# Editing a nanobody against glutathione peroxidase

The target is a glutathione peroxidase from asterids: MGATSSVSEKSVHEFTVKDCKNKDVDLSIYKGKVLLIVNVASKCGFTNANYTELTELYNRLKGQDFEILAFPCNQFLHQEPGTSEDTQNFVCERFRAEYPVFQKVRVNGQTAAPLYKFLKANSKSPYFGHSIKWNFTKFLVNKNGEVIQRYGTTTLPLAIEEDIKKALED

The starting nanobody, numbered sequentially along its chain: EVQLVESGGGLVQPGGSLRLSCAASDYTLSGSDAGWYRQAPGKGREFVAAITSYGITSYADSVKGRFTISRDNSKNTVYLQMNSLRAEDTAVYYCAAAIMLKGPEMYWGQGTQVTVSS

Structure prediction before any mutation:
């Protein structure tokens, strides 16, 4: 038996976020699910490729204990200027997305959302605690709410599928 | 090493104009989205304007109609023309750009001071 990690007792399940209609969502509802948490933007050069593959990934894993949590973020040159409802409508209509889109958040700086402070502090790749570098940064979270991997903008969602399947088997 | 260097700041009277420049060294900006942010004393850094690699512009509400962002790829430079300046435009202005390394990263210049005062 390996030593228990000296991680603070927090998991993503300890956080409350706002959905696109500004209603509280306690993330404890995702206990037992593997999560892919992604900061998103509608006006990025990486938007089409990432959203296309997020939808395909969701459809491949539909019915399993897996969910995609999308958080609009306007911090990267204001490439997400609309409301979170605009983002939800855009993604649903253009990319047939069925996964939840939450309220727009800040992911870097002193006013970053508490969830994102947690995700960064608990990421190992490439550097622990490093700021979010661009749109479509992904965090893989296991069924216990622990961060197990971070992926940059150019790691497209289908490239993550095998890691998700492994996390689902745990 | 990639560096973004701002210039063109200074002291100007209310109603005056300044043009800020942001030049990149060791990197060609033509494929990069770029923009300007500003930070007033005691406040957080706030968005001012952005321009995509394809020339699409956006502006903060507080500067629309007064500021114009542009780019000249032959000079590897992004500009911010600031007209009708007000005291509340006083800040350090930072150039920002999406620099492609292993993936896109937001890079910042060191900033240039703009002071609008009588």
């Amino acid at each position: 038996m390996g030593a228990t990690s000296s991680v603070s007792e927090k998991s993503v399940h300890e956080f409350t976020v706002k959905d696109c209609k500004n209603k509280d969502v306690d993330l404890s509802i995702y206990k037992g699910k593997v999560l892919l948490i992604v900061n998103v933007a509608s006006k990025c050069g990486f938007t089409n490729a990432n959203y296309t593959e997020l939808t395909e990934l969701y459809n491949r894993l539909k019915g399993q204990d897996f969910e995609i949590l999308a958080f609009p973020c306007n911090q990267f040159l204001h490439q997400e200027p609309g409301t979170s409802e605009d983002t939800q409508n855009f993604v649903c209509e253009r990319f047939r997305a069925e996964y939840p889109v939450f309220q727009k958040v800040r992911v870097n700086g002193q006013t970053a959302a508490p969830l994102y402070k947690f995700l960064k502090a608990n990421s190992k790749s490439p550097y622990f605690g490093h700021s979010i570098k661009w749109n479509f940064t992904k965090f893989l979270v296991n069924k216990n709410g622990e961060v197990i991997q971070r992926y940059g903008t150019t790691t497209l969602p289908l490239a993550i599928e095998e890691d998700i399947k492994k996390a689902l088997e745990d | 090493e990639v560096q973004l260097v701002e210039s063109g700041g200074g002291l100007v009277q209310p109603g005056g104009s300044l043009r800020l420049s942001c030049a990149a060294s060791d990197y060609t900006l033509s494929g990069s989205d770029a923009g300007w942010y500003r930070q007033a004393p005691g406040k957080g850094r706030e968005f001012v304007a952005a321009i995509t690699s394809y020339g699409i512009t956006s502006y903060a509400d507080s500067v629309k109609g007064r500021f114009t962002i542009s780019r000249d790829n032959s000079k590897n430079t992004v500009y911010l023309q600031m007209n009708s300046l007000r005291a509340e435009d006083t800040a350090v202005y930072y150039c920002a750009a999406a620099i492609m390394l292993k993936g896109p990263e937001m890079y910042w210049g060191q900033g240039t001071q703009v002071t609008v005062s009588s």

All structures and binding changes here are computed predictions, not laboratory measurements.

## 1. Asp33 to Asn, Gly35 to Arg

In the binder's CDR1, Asp33 hydrogen-bonds to target Gln79, and Gly35 grazes target Leu77. Would a variant with Asn33 and Arg35 bind better or worse than the parent sequence, here the starting design?

Far worse, by prediction, and the edits are dropped. No reliable binding pose emerges. Arginine may not fit where glycine sat, or the lost charge at 33 may matter.

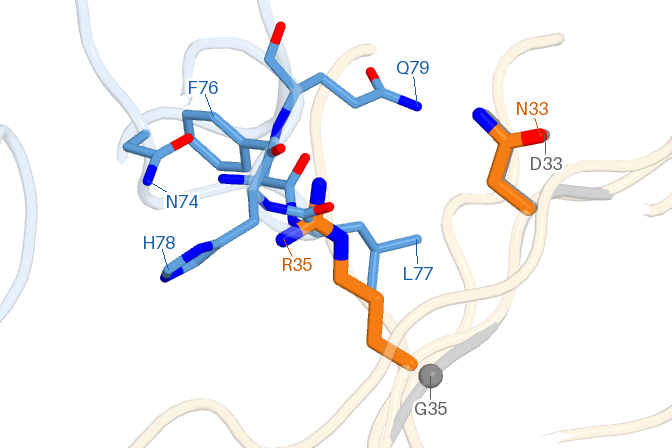
Asp33 to Asn and Gly35 to Arg, overlaid on the parent's pose near target Leu77 and Gln79, with old side chains gray, new ones orange and target residues blue. Only one of the repeated predictions is pictured each time, with dashes for its possible hydrogen bonds; the text counts only contacts that most of the models share.

## 2. Thr52 to Asn

Binder Thr52, in CDR2, makes no consistent contact with the target. Suppose it were Asn. Would the nanobody become a poorer binder?

No, it is predicted to be a better one, and this becomes the parent sequence. Asn52 hydrogen-bonds to the backbone of target Lys43 and rests against Cys44. Binder Asp33 and Tyr54 also engage target Gly45, and binder Phe47 meets target Leu77. The amide probably reaches a backbone group that threonine cannot, settling its neighbors too.

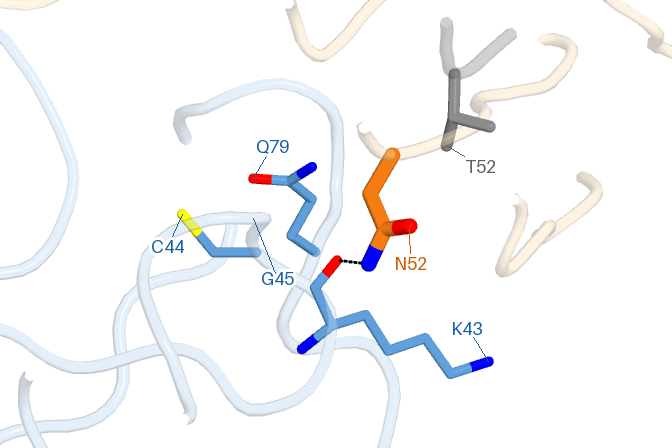
Thr52 to Asn, beside target Lys43, Cys44, Gly45 and Gln79.

## 3. Gly103 to Glu

Gly103, in the binder's CDR3, has no steady partner on the target. Would you expect Glu here to loosen the hold?

No, the modelled hold tightens, and the edit is kept. Glu103 lies against target Gly152, so the gain may come from covering surface that glycine leaves bare.

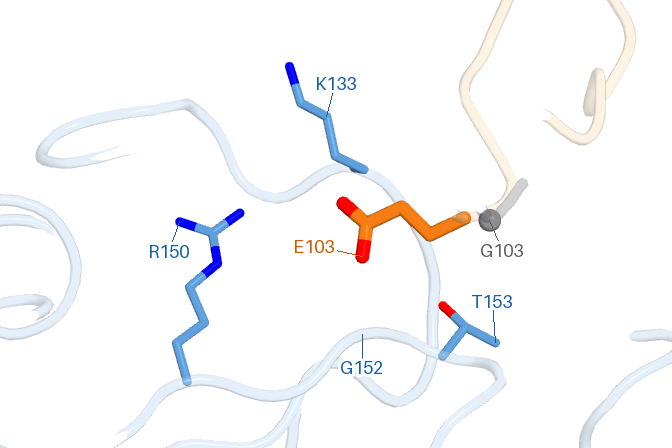
Gly103 to Glu, near target Lys133, Arg150, Gly152 and Thr153.

## 4. Tyr54 to Ser

Binder Tyr54, in CDR2, leans on target Gly45. Would the Ser54 variant bind better or worse than the parent sequence?

Neither; predicted binding is about the same, and Tyr54 stays. Serine makes no lasting contact, which suggests that the ring's contact with the target contributes little.

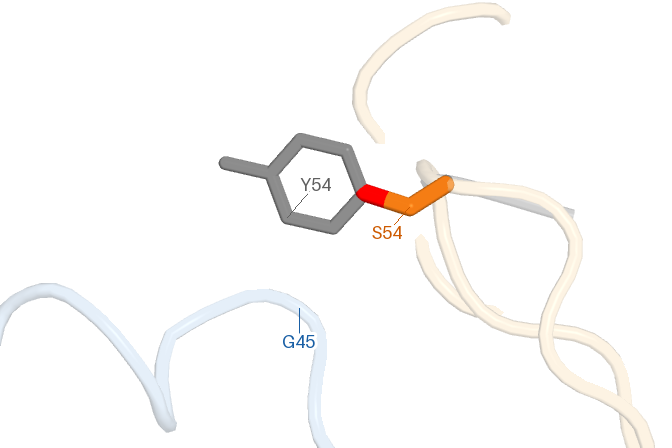
Tyr54 to Ser, next to target Gly45.

## 5. Asp33 to Glu, Ala34 to Pro, Ser53 to Thr, Pro104 to Val

Binder Asp33 hydrogen-bonds to target Gln79 and the Gly45 backbone. Binder Ala34 and Ser53 only brush target Leu77 and Gly45, respectively, while Pro104 in CDR3 nestles against target Phe46, Trp134 and Thr153. With all four edits, would this be a poorer binder?

Yes, a much poorer one in the prediction, so the parent sequence stands. Each new residue keeps its predecessor's partners, and only binder Tyr54 loses its contact, so the contacts do not explain the drop. Proline at 34 might strain the backbone, but no edit can be singled out.

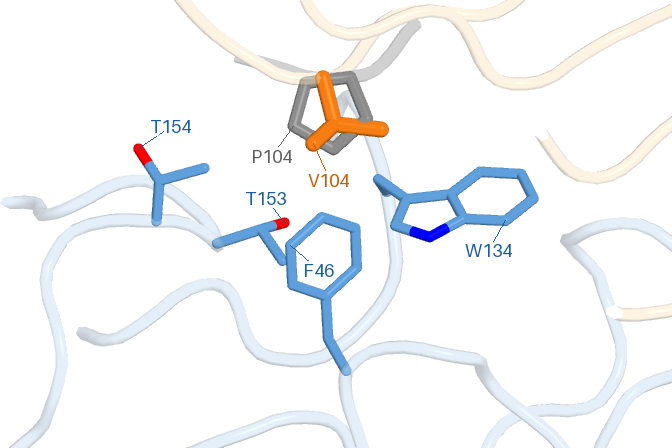
Pro104 to Val, among target Phe46, Trp134, Thr153 and Thr154.

## 6. Gly35 to Glu, Tyr54 to Phe

Binder Gly35 lies at the edge of target Leu77, and binder Tyr54 covers target Gly45. Would you expect Glu35 and Phe54 to loosen the hold?

Yes, the computed hold loosens greatly, and neither is kept. The variant finds no convincing pose. Since position 54 tolerates even serine, suspicion falls on Glu35, which, like arginine earlier, would put bulk and charge near a hydrophobic leucine.

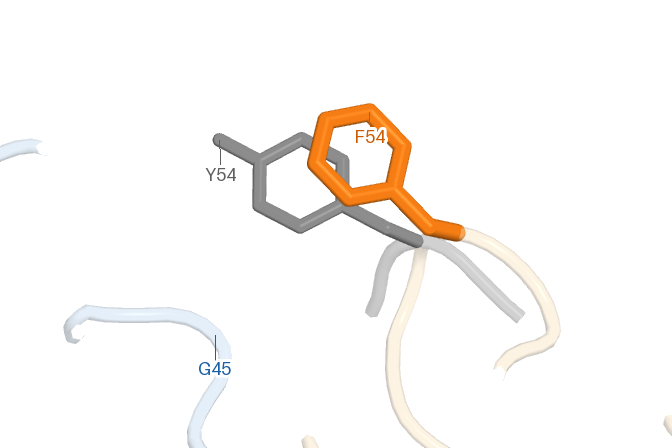
Tyr54 to Phe, overlaid on the parent's pose beside target Gly45.

## 7. Asn52 to Ser

Binder Asn52 hydrogen-bonds to the backbone of target Lys43. Would the Ser52 variant bind better or worse than the parent sequence?

It is predicted to bind worse, so Asn52 remains. Serine only skims target Lys43, Cys44, Gly45 and Gln79, and the hydrogen bond is gone. Like threonine, it is polar but apparently too short.

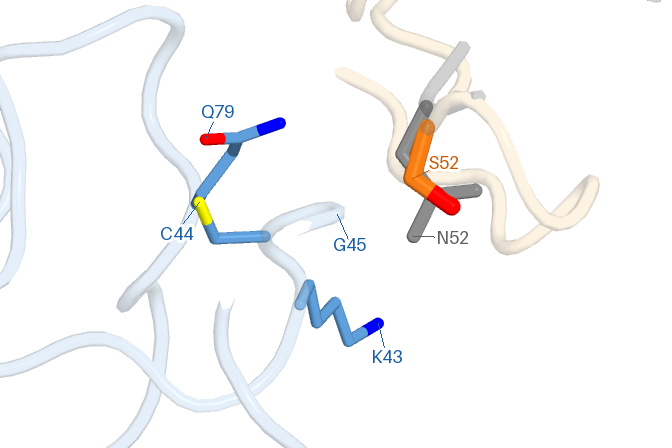
Asn52 to Ser, facing target Lys43, Cys44, Gly45 and Gln79.

## 8. Pro104 to Ile

Binder Pro104 sits against target Phe46, Trp134 and Thr153. Suppose Ile took its place. Would the binder be poorer?

No, it is predicted to be about as good as before, and Pro104 is retained. Isoleucine keeps both aromatic partners but leaves Thr153, while binder Asp33 picks up target Trp134. A nonpolar surface against those rings seems to matter more than proline's rigidity.

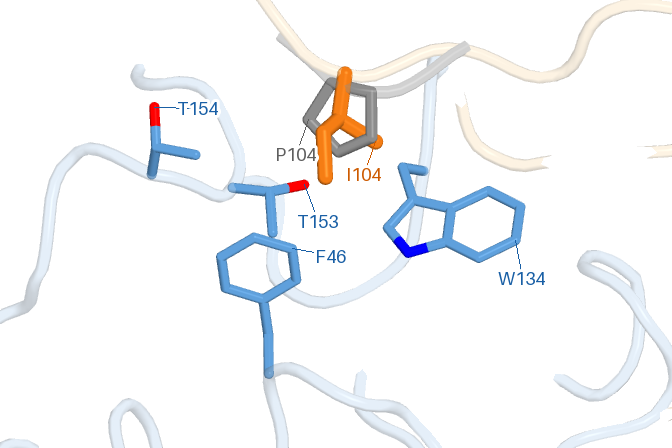
Pro104 to Ile, with target Phe46, Trp134, Thr153 and Thr154.

## 9. Ser58 to Thr, Met106 to Leu

Binder Ser58, in CDR2, lightly touches target Lys43 and His78. Met106, in CDR3, lies against target Phe76, Leu77 and Trp134. Would you expect Thr58 and Leu106 to loosen the hold?

No, the predicted hold tightens, and both enter the parent sequence. Thr58 reaches target Pro81, and Leu106 keeps Leu77 and Trp134 while giving up Phe76. Binder Asp33 and Asn52 add contacts with target Trp134 and Cys44, respectively. Threonine's extra methyl or leucine's compact shape could each improve the fit; their effects cannot be separated.

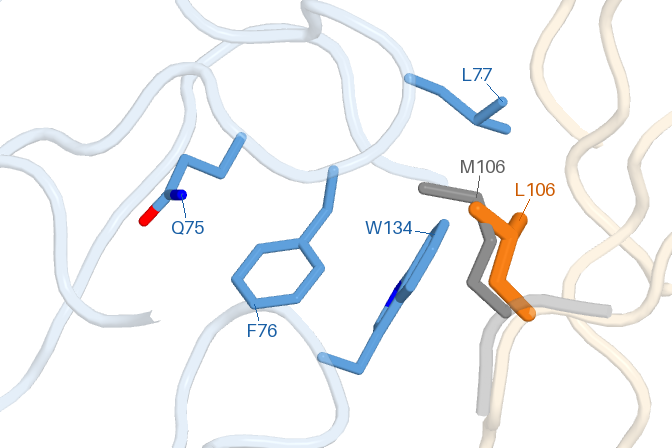
Met106 to Leu, near target Phe76, Leu77 and Trp134.

## 10. Ile56 to Val, Thr58 to Asn, Met100 to Ile, Lys102 to Arg

In the binder's CDR2, Ile56 contacts target Lys43 and Thr58 contacts target Pro81. In CDR3, Met100 meets target Phe46 and Thr154, and Lys102 grazes target Tyr127 and Thr154. Would this variant bind better or worse than the parent sequence?

Better, by prediction, and all four edits carry forward. Asn58 trades Pro81 for contact with target Lys43 and a hydrogen bond to the His78 backbone. Val56 keeps Lys43, Ile100 keeps only Phe46, and Arg102 remains peripheral. Binder Asp33 loses its packing against target Gln79 but still hydrogen-bonds to it. The new backbone bond is a plausible source of the gain, though it is not tested alone.

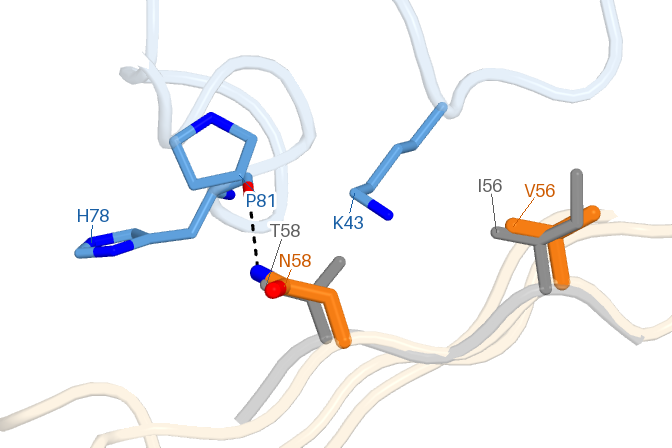
Thr58 to Asn and Ile56 to Val, beside target Lys43, His78 and Pro81.

## 11. Ala98 to Ile

Binder Ala98, in CDR3, touches target Trp134. Suppose the larger Ile were present. Would this be a poorer binder?

Yes, a poorer one as modelled, and Ala98 stays. Isoleucine still touches Trp134, but binder Glu103 loses its contact with target Gly152 and the hydrogen bonds it now makes to the Thr153 and Thr154 backbone. The added bulk probably shifts CDR3, at a cost further along the loop.

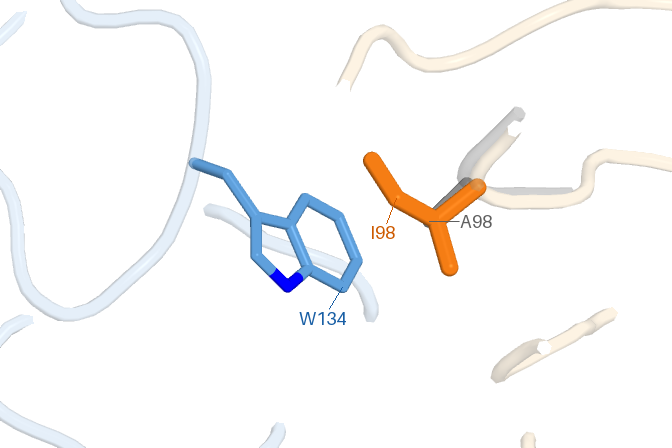
Ala98 to Ile, against target Trp134.

## 12. Asp33 to Thr, Pro104 to Val

Binder Asp33 hydrogen-bonds to target Gln79 and the Gly45 backbone, and touches Trp134. Binder Pro104 contacts target Phe46, Trp134 and Thr153. Would you expect Thr33 and Val104 to loosen the hold?

Yes, the predicted hold loosens sharply, and the edits are discarded. Val104 keeps proline's partners, while Thr33 touches target Leu77, Gln79 and Trp134 without hydrogen bonding. Binder Asn52, Tyr54 and Val56 lose contacts along target Lys43 to Gly45, although binder Glu103 gains target Phe128. With isoleucine tolerated at 104, losing Asp33 is the likelier cause.

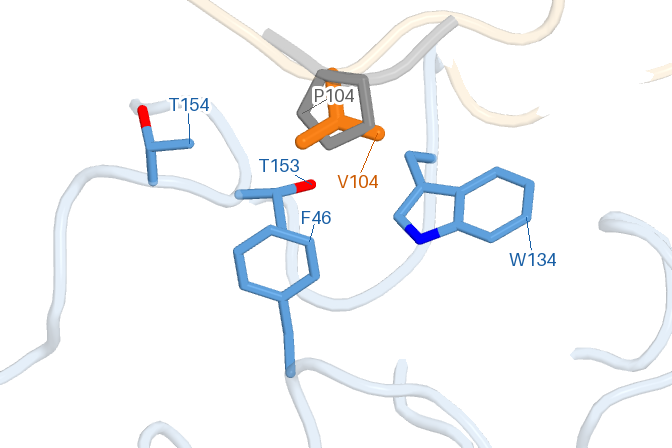
Pro104 to Val, beside target Phe46, Trp134, Thr153 and Thr154.

## 13. Glu103 to Tyr

Binder Glu103 lies against target Gly152 and Thr154, hydrogen-bonding to the backbone of Thr153 and Thr154 and to the Thr154 side chain. Would the Tyr103 variant bind better or worse than the parent sequence?

Worse, in the prediction, so Glu103 is kept. Tyrosine abandons that loop for target Lys133, and binder Glu105 loses its salt bridge to the same lysine. Binder Asp33 also leaves target Trp134, while binder Asn58 gains target Pro81. A carboxylate seems to suit the loop's hydrogen-bond donors in a way that a bulky ring cannot.

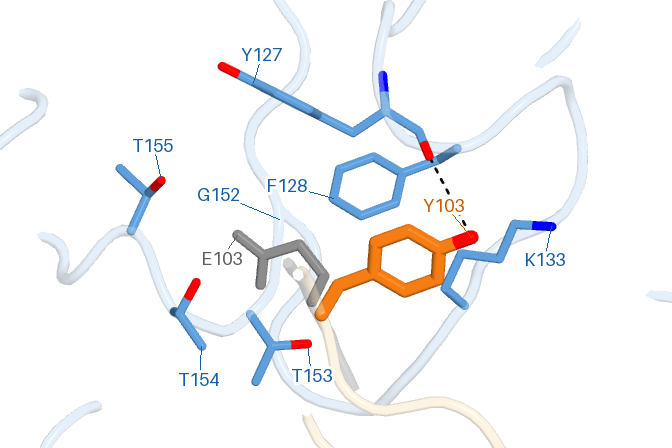
Glu103 to Tyr, near target Lys133, Gly152, Thr153 and Thr154.

## 14. Leu106 to Asp

Binder Leu106 rests on target Leu77 and Trp134. Suppose it were Asp. Would the binder be poorer?

Yes, far poorer by computation, and Leu106 stays. No dependable pose is found. Aspartate is close to leucine in shape, but burying its charge against nonpolar side chains would mean shedding water with little in return.

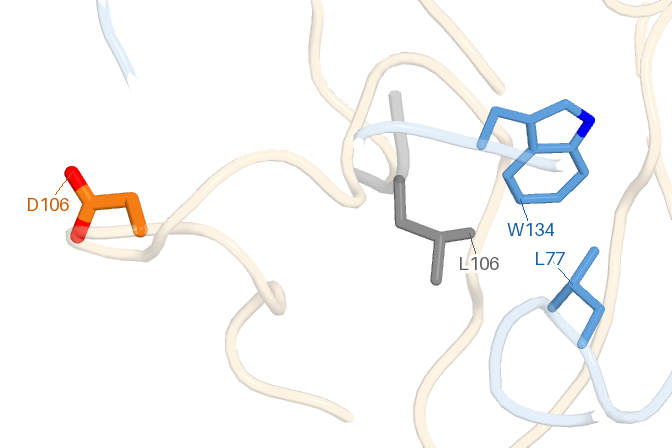
Leu106 to Asp, overlaid on the parent's pose by target Leu77 and Trp134.

## 15. Asp33 to Glu, Thr57 to Ala, Asn58 to Tyr, Pro104 to Ala

Binder Asp33 engages target Gly45, Gln79 and Trp134. Binder Thr57, in CDR2, brushes target Lys43, while Asn58 contacts Lys43 and bonds to the His78 backbone. Binder Pro104 meets target Phe46, Trp134 and Thr153. Would you expect these four edits to loosen the hold?

Yes, the modelled hold loosens drastically, and none is adopted. The variant has no trustworthy pose. It disturbs polar anchors and trims a nonpolar contact at once, so the blame cannot be assigned.

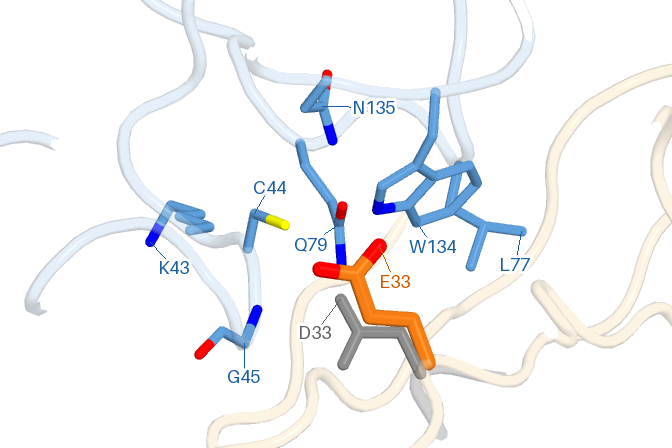
Asp33 to Glu, overlaid on the parent's pose near target Gly45, Gln79 and Trp134.

## 16. Leu106 to Phe

Binder Leu106 again has target Leu77 and Trp134 as partners. Would the Phe106 variant bind better or worse than the parent sequence?

Neither; it is expected to bind about equally, and leucine remains. The ring keeps both partners and adds target Phe76, while binder Asp33 loses Trp134. This patch evidently accepts a larger nonpolar residue without rewarding it.

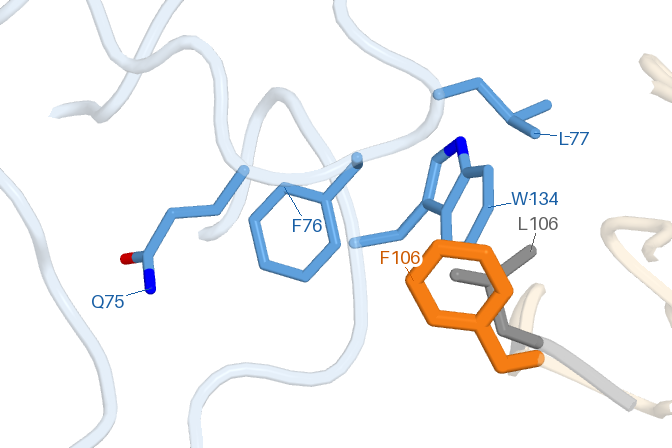
Leu106 to Phe, among target Phe76, Leu77 and Trp134.

## 17. Arg102 to His, Leu106 to Ile

Binder Arg102 skims target Tyr127 and Thr154, and binder Leu106 contacts target Leu77 and Trp134. With His102 and Ile106, would this be a poorer binder?

No, it is predicted to be about as good, and the parent sequence is unchanged. His102 grazes only Thr154, and Ile106 keeps only Leu77. Position 102 appears marginal, and nonpolar character at 106 seems to count for more than exact shape.

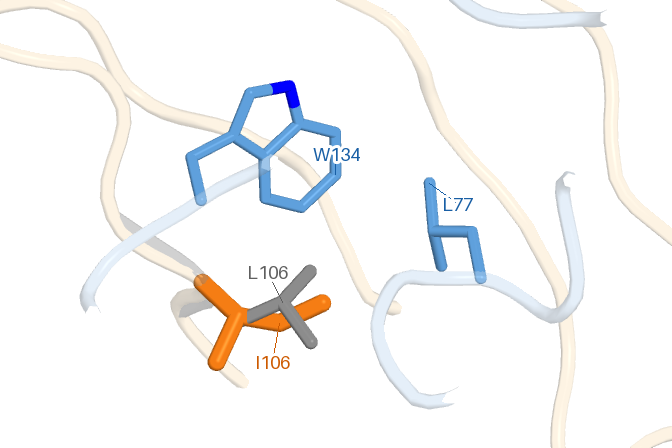
Leu106 to Ile, beside target Leu77 and Trp134.

## What the target wants

The best design is variant 10, with a confidently modelled interface and far better predicted binding than the start. It carries Asn52, Val56, Asn58, Ile100, Arg102, Glu103 and Leu106.

Its sequence: EVQLVESGGGLVQPGGSLRLSCAASDYTLSGSDAGWYRQAPGKGREFVAAINSYGVTNYADSVKGRFTISRDNSKNTVYLQMNSLRAEDTAVYYCAAAIILREPELYWGQGTQVTVSS

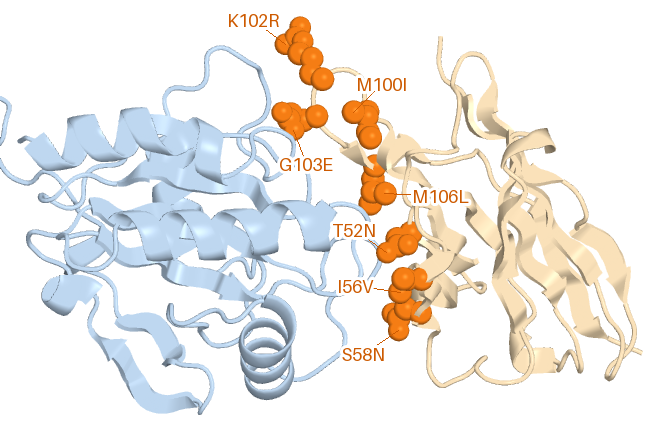
The final complex, with the target pale blue, the binder pale orange and side chains that differ from the start as orange spheres.

The predictions favor polar side chains that reach the target's exposed loop backbone. Binder Asn52, which bonds to target Lys43, and Glu103, which bonds to target Thr153 and Thr154, have the clearest support, since each helps as a single edit. Binder Asp33 bonds to target Gly45 and Gln79, Asn58 bonds to target His78, and Glu105 pairs with target Lys133.

They also favor nonpolar cover for target Phe46, Leu77 and Trp134, supplied by binder Ile100, Pro or Ile at 104, and Leu or a similar residue at 106. Framework Tyr37 and Phe47 and CDR2's Ala50 complete the binder's cover of Leu77. Binder positions 54 and 102 look more forgiving.

The predictions disfavor a short hydroxyl side chain at binder position 52, added bulk at 98, tyrosine at 103 and a negative charge at 106. Asp33 and Gly35 also look best left alone: every variant that changes either is predicted to bind far worse, although each of those carries other edits too.